Engineer: The target is an HTH arsR-type domain-containing protein, with this sequence: MMSSVEIEVLRALAHPVRLGIVRKLAVVPDICACDFTDEFEVSQPTISAHLKVLREAGLVTTKRRGTTICYSLVREPLGALAADLGALSVGEGALA

The starting minibinder is: SEARRILAPIADRFRKNGISADAMADRLDRIADELREEEPDFDAELWLDGIGEIFVPALEARNQ

Co-folded model of the target and the binder:
């Protein structure tokens, strides 16, 4: 059975913009705050709110780079979640 | 199941990393049902596709 933290990670990914942010962060090393609005065609306050949700779910981390904040993906929760979602238990059987 | 259909193209990559694609699909379908009730703008197909794309590299890196 999944923990409430793991369900909240999946809920954080349920919004199309937040999913898009994470998908992009999965293929680049980081994205700095001003570059998100060019990528997703939403306002800066909207992007900031979505990034806050992702940070609170543990999916992104920040690093100051000069006068800007840049975001990177935290991959460990995603790998652990994948393992938990696909784990077999004694009572389930894996027939395929 | 919608999750099985959407995850089918990458199911072998899950299996190679010790993950039951069928178990994952069943659990994701149940969570998607909850999200449809709670999140009016939720798009299950988009979500499932993105999850598969995100999880596979993270799982592969974990198993290195």
């Amino acid at each position: 059975m999944m923990s409430s933290v793991e369900i909240e990670v999946l809920r954080a990914l349920a919004h199309p913009v937040r999913l898009g942010i994470v998908r992009k962060l999965a293929v680049v090393p980081d994205i700095c705050a001003c570059d998100f609005t060019d990528e997703f065609e939403v306002s800066q306050p909207t992007i900031s709110a979505h990034l806050k949700v992702l940070r609170e779910a543990g999916l992104v981390t920040t690093k100051r780079r000069g006068t800007t904040i840049c975001y990177s993906l935290v991959r460990e929760p995603l790998g652990a979640l994948a393992a938990d979602l696909g784990a077999l238990s004694v009572g389930e059987g894996a027939l395929a | 199941s919608e999750a099985r259909r959407i995850l089918a193209p990458i199911a072998d990559r899950f299996r190679k990393n010790g993950i039951s694609a069928d178990a994952m699909a069943d659990r994701l379908d149940r969570i998607a049902d909850e999200l449809r009730e709670e999140e009016p703008d939720f798009d299950a197909e988009l979500w499932l596709d993105g999850i598969g794309e995100i999880f596979v590299p993270a799982l592969e890196a974990r198993n290195q």

Analyst: All structures and outcomes discussed here are a model's predictions, plausible but not confirmed by measurement.

Engineer: What do the binder replacements Phe42Ile and Trp47Tyr do?

Analyst: They are predicted to be severely damaging. In the starting design, our reference, loop residue Phe42 rests against target Ala14. Trp47, in helix 4, covers target Leu10, Leu13 and Ala14 and hydrogen-bonds to the Leu10 backbone. The variant has no reliable placement, perhaps because smaller side chains cannot fill this hydrophobic patch.

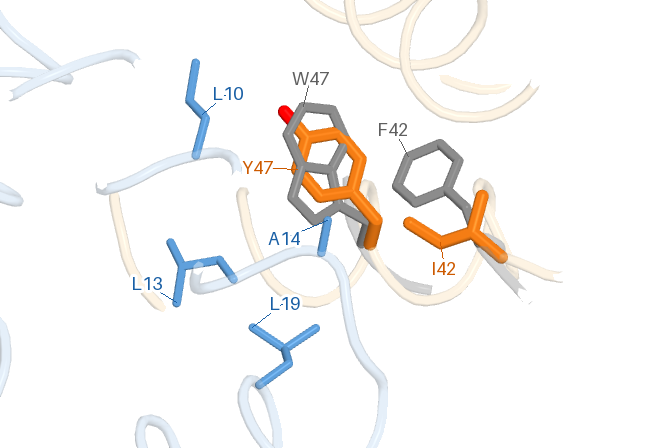
Trp47Tyr and Phe42Ile, with old side chains gray, new ones orange, and target Leu10, Leu13, Ala14 and Leu19 blue. Throughout, dashed lines are the polar contacts of just the one model drawn; the description keeps to bonds found in a majority of the models.

Engineer: What about Met24Phe with Leu46Val?

Analyst: That is predicted to be neutral, so the reference stays. In helix 3, Phe24 keeps methionine's contacts with target Ala82 and Leu85 and adds Gly86. In helix 4, the shorter Val46 loses target Pro16 and only grazes Leu19. Gains and losses may cancel.

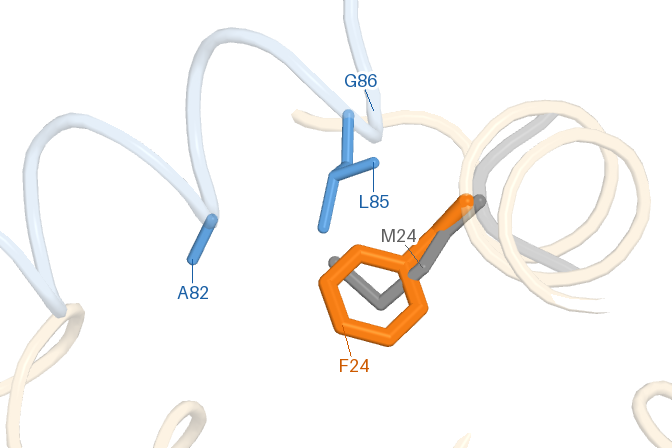
Met24Phe beside target Ala82, Leu85 and Gly86.

Engineer: And Phe42Trp with Leu59Tyr?

Analyst: The pair is predicted to destabilize the complex greatly. The original residues lie against target Ala14 and Ala82, respectively. Larger rings may not fit so close to the target's helices, but without a dependable bound structure that remains a guess.

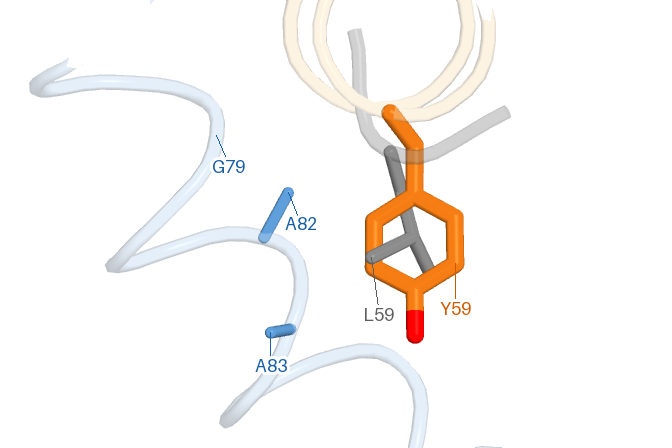
Leu59Tyr near target Gly79, Ala82 and Ala83.

Engineer: How do Phe42Asn and Phe55Trp fare?

Analyst: They are predicted to be very harmful, leaving the binder's position uncertain. Phe55, in helix 4, normally sits among target Leu78, Leu81, Ala82 and Leu85. Tryptophan could crowd that site, while polar asparagine seems a poor partner for target Ala14. Each Phe42 replacement has a companion, so its own share is unclear.

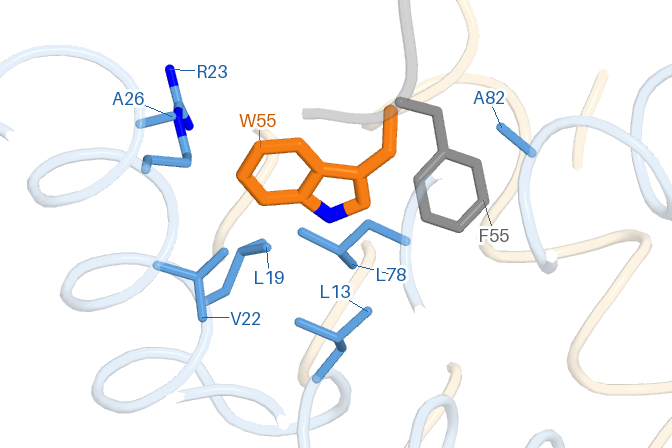
Phe55Trp with target Leu13, Val22, Leu78 and Ala82.

Engineer: What happens with Ile19Val and Ala23Val?

Analyst: This variant is predicted to be advantageous and becomes the reference. Loop residue 19 gives up target Ala83 but keeps Gly86, which binder residue 23, in helix 3, also still touches. Binder Ile31 loses target Leu10. Redistributing bulk may improve the fit around the glycine, though the contacts do not explain the gain.

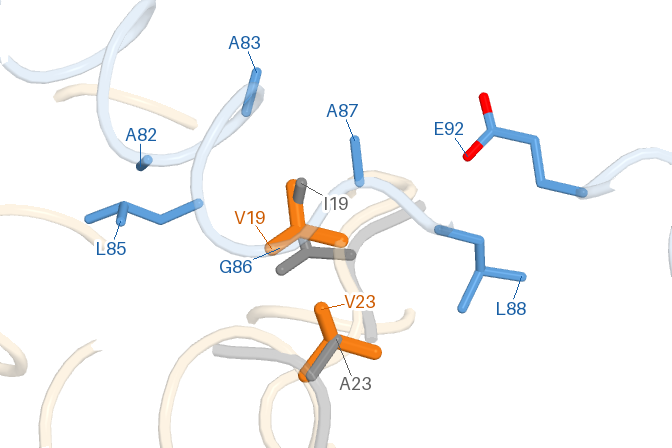
Ile19Val and Ala23Val around target Ala83, Gly86 and Leu88.

Engineer: What do Ser20Asn and Ile54Trp do to that reference?

Analyst: They are predicted to be strongly deleterious. Loop residue 20 keeps its backbone hydrogen bond to target Gly86. In helix 4, Trp54 retains target Val22 and Arg23 but trades Leu78 for Leu13 and Leu19. Binder Val19, Met24 and Leu46 each lose a contact, suggesting that the large ring shifts the binder.

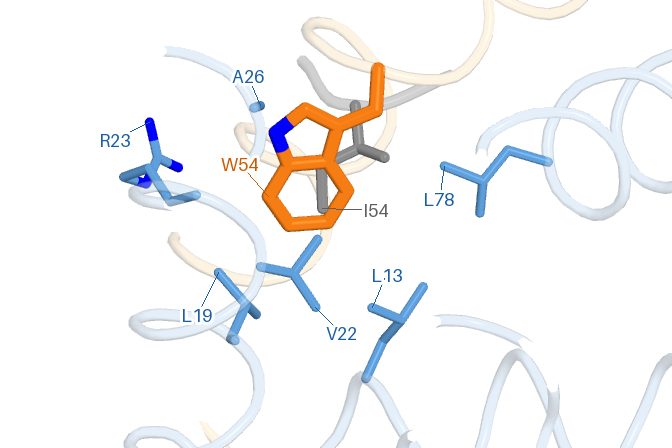
Ile54Trp among target Leu13, Leu19, Val22, Arg23 and Leu78.

Engineer: How about Leu35Met and Trp47Ala?

Analyst: The predicted effect is highly damaging, and no credible complex emerges. Both original residues touch target Ala14, Leu35 from helix 3. Methionine remains hydrophobic, but alanine supplies neither tryptophan's broad surface nor its side-chain hydrogen bond, making it the likelier cause.

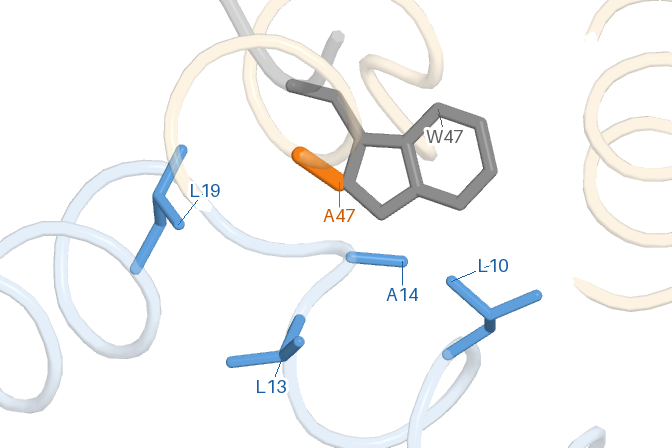
Trp47Ala opposite target Leu10, Leu13 and Ala14.

Engineer: And Val19Leu with Arg62Lys?

Analyst: That is predicted to be harmful. Leu19 reaches target Ala83 as well as Gly86, but binder Val23 loses its contact with that glycine. In helix 4, Lys62 keeps target Gly79 and lets go of Ala80. Either loss could matter.

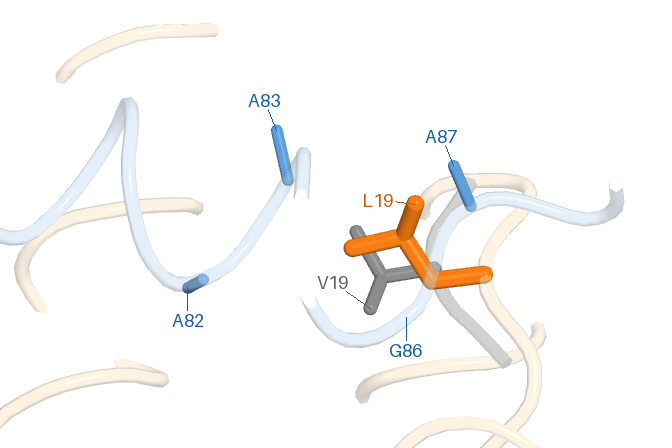
Val19Leu next to target Ala83 and Gly86.

Engineer: What comes of Val23His and Arg27Leu?

Analyst: They are predicted to destabilize the complex severely. Arg27, in helix 3, hydrogen-bonds to the backbone of target Asp84, Leu85 and Ala87, around a helix end where exposed carbonyls suit a positive donor. Leucine touches target Leu85 but cannot make those bonds. His23 also leaves target Gly86 for Val90.

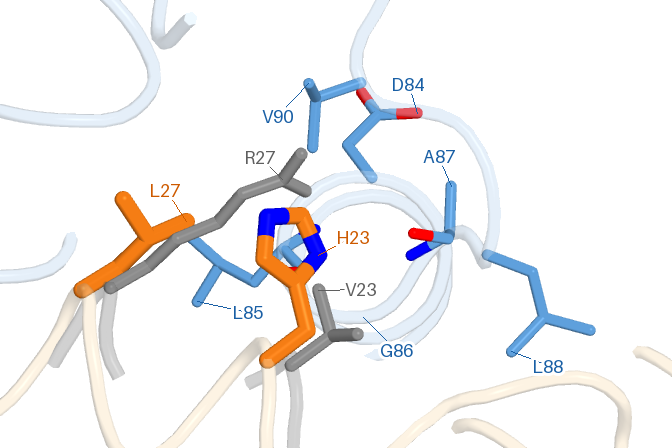
Arg27Leu and Val23His with target Asp84, Leu85, Gly86, Ala87 and Val90.

Engineer: What about Arg4Lys and Ser20Asp?

Analyst: They are predicted to be tolerated, with no real gain, and are not kept. Residue 4, in helix 1, has no lasting target contact either way. Asp20 preserves the bond to target Gly86, which joins two backbones and so needs no serine hydroxyl.

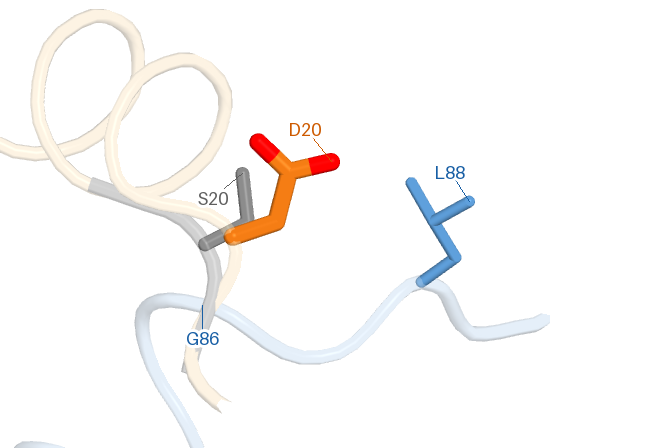
Ser20Asp beside target Gly86 and Leu88.

Engineer: And Ser20Val with Leu28Arg?

Analyst: This variant is predicted to be highly deleterious, with no trustworthy binding arrangement. In the reference, Leu28 in helix 3 meets target Leu10, so arginine probably brings a charge into hydrophobic surroundings. Branched valine might also strain the binder's loop.

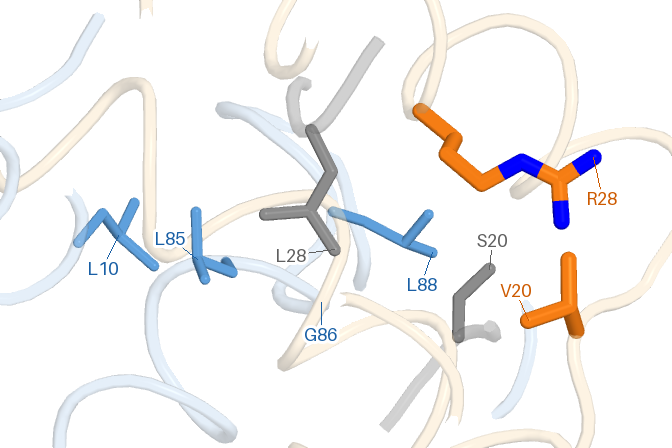
Ser20Val and Leu28Arg overlaid on the reference pose, with target Leu10, Leu85, Gly86 and Leu88.

Engineer: How do Arg27Ile and Gly50Trp turn out?

Analyst: They are predicted to be very damaging. Ile27 keeps contact with target Leu85 but forfeits arginine's hydrogen bonds. Trp50, in helix 4, presses against target Leu19 and Arg23, which glycine only skims, yet binder Ser20 and Val23 both lose target Gly86. The added surface apparently cannot compensate.

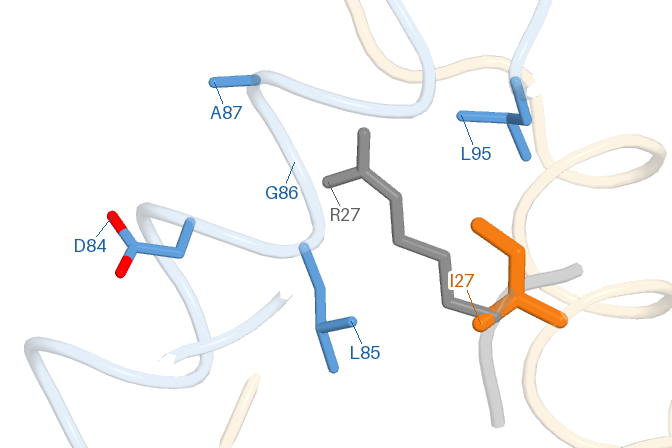
Arg27Ile near target Asp84, Leu85 and Ala87.

Engineer: What do Asp41Ser and Ile51Trp do?

Analyst: They are predicted to destabilize the complex. Loop residue Ser41 makes firmer contact with target Pro16. In helix 4, Ile51 merely brushes target Leu10, Leu13 and Leu19, whereas Trp51 engages Leu81, Ala82 and Leu85. However, binder Trp47 loses its hydrogen bond and target Ala14, and binder Phe55 loses target Leu85. The new ring may displace its aromatic neighbours.

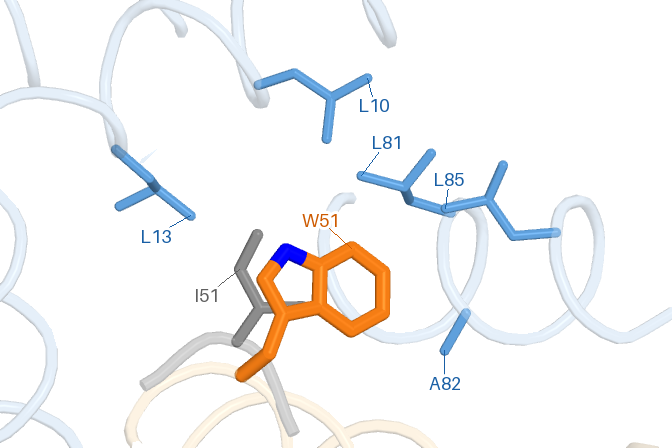
Ile51Trp among target Leu10, Leu13, Leu81, Ala82 and Leu85.

Engineer: What about Trp47Tyr with Ile54Tyr?

Analyst: They are predicted to be severely harmful, and the binder cannot be placed with confidence. Tyrosine is aromatic and donates hydrogen bonds, but may not reach the target Leu10 backbone as tryptophan does. At binder position 54, a ring may fit poorly among target Val22, Arg23 and Leu78.

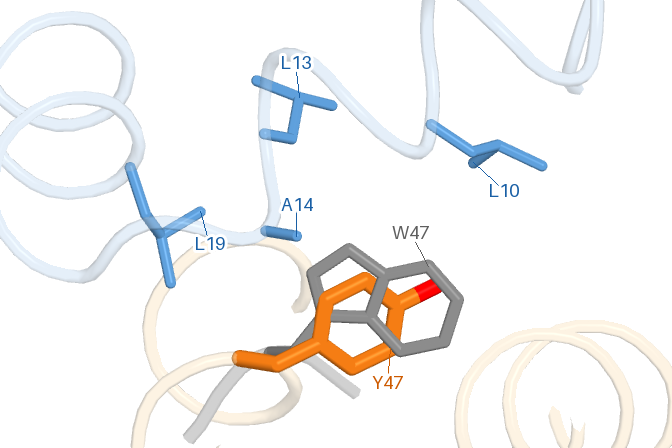
Trp47Tyr superimposed on the reference pose, with target Leu10, Leu13 and Ala14.

Engineer: And Asp41Glu with Asp49Glu?

Analyst: The pair is predicted to be beneficial and joins the reference. Asp41 hardly reaches target Pro16, while Glu41, one methylene longer, lies against target His15 and hydrogen-bonds to it. In helix 4, Glu49 drops aspartate's salt bridge to target Arg23, and elsewhere binder Ile31 regains target Leu10. The histidine contact plausibly outweighs the lost bridge, though neither replacement appears alone.

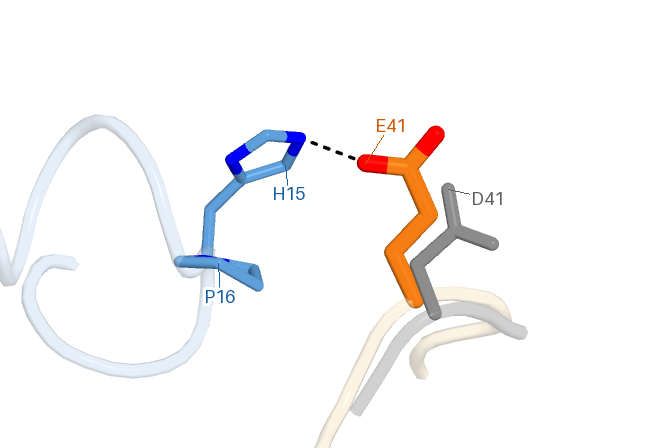
Asp41Glu beside target His15 and Pro16.

Engineer: How do Arg27Tyr and Glu38Asp compare with that?

Analyst: They are predicted to be deleterious. Asp38, in helix 3, maintains the salt bridge to target Arg11. Tyr27 touches target Met2 and Leu85 but lacks arginine's bonds to the Asp84 and Leu85 backbone, and binder Ile31 loses target Met2. The missing bonds are again a likely cause.

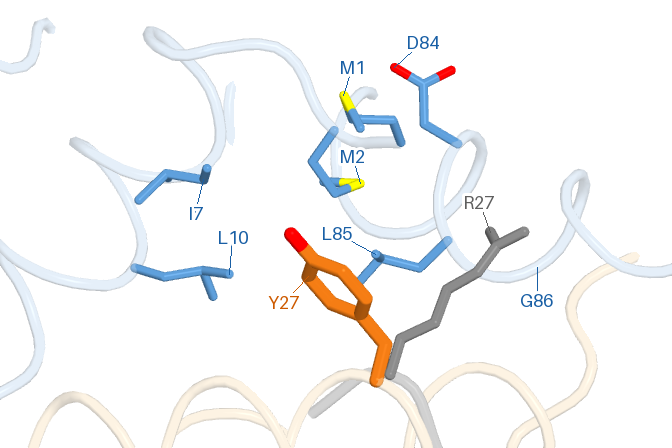
Arg27Tyr with target Met2, Asp84 and Leu85.

Engineer: Which design is best overall?

Analyst: The one carrying Ile19Val, Ala23Val, Asp41Glu and Asp49Glu. Together they are predicted to be strongly advantageous over the start, with a confidently modelled interface. Its sequence is: SEARRILAPIADRFRKNGVSADVMADRLDRIADELREEEPEFDAELWLEGIGEIFVPALEARNQ

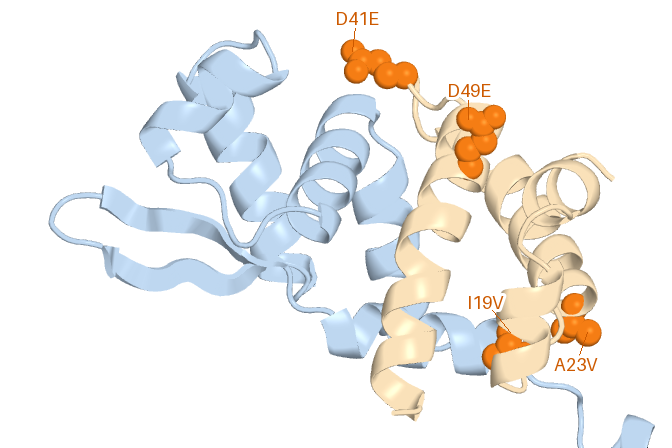
The whole final complex, with the target pale blue, the binder pale orange, and side chains that differ from the start as orange spheres.

Engineer: What does this target want from a binder?

Analyst: The predictions favor a closely fitted hydrophobic centre. Binder Trp47, Phe42, Leu28, Ile31 and Leu35 cover the target's Leu10, Leu13 and Ala14 patch. Binder Ile54 and Phe55 extend that cover across target Val22, Leu78, Leu81 and Leu85, and compact valines at 19 and 23 meet target Gly86.

Around it, they favor polar groups with suitable reach: Arg27 bonding to the target backbone at Asp84 and Leu85, Glu41 at target His15, Glu38 and Glu39 at target Arg11, and Glu53 at target Arg23. Binder position 20 bonds through its backbone and accepts serine or aspartate.

They disfavor variants that replace binder Arg27, Phe42 or Trp47, put a charge at 28, or add bulky rings along helix 4, even when new contacts form. Because the replacements come in pairs, each single-position preference remains an inference.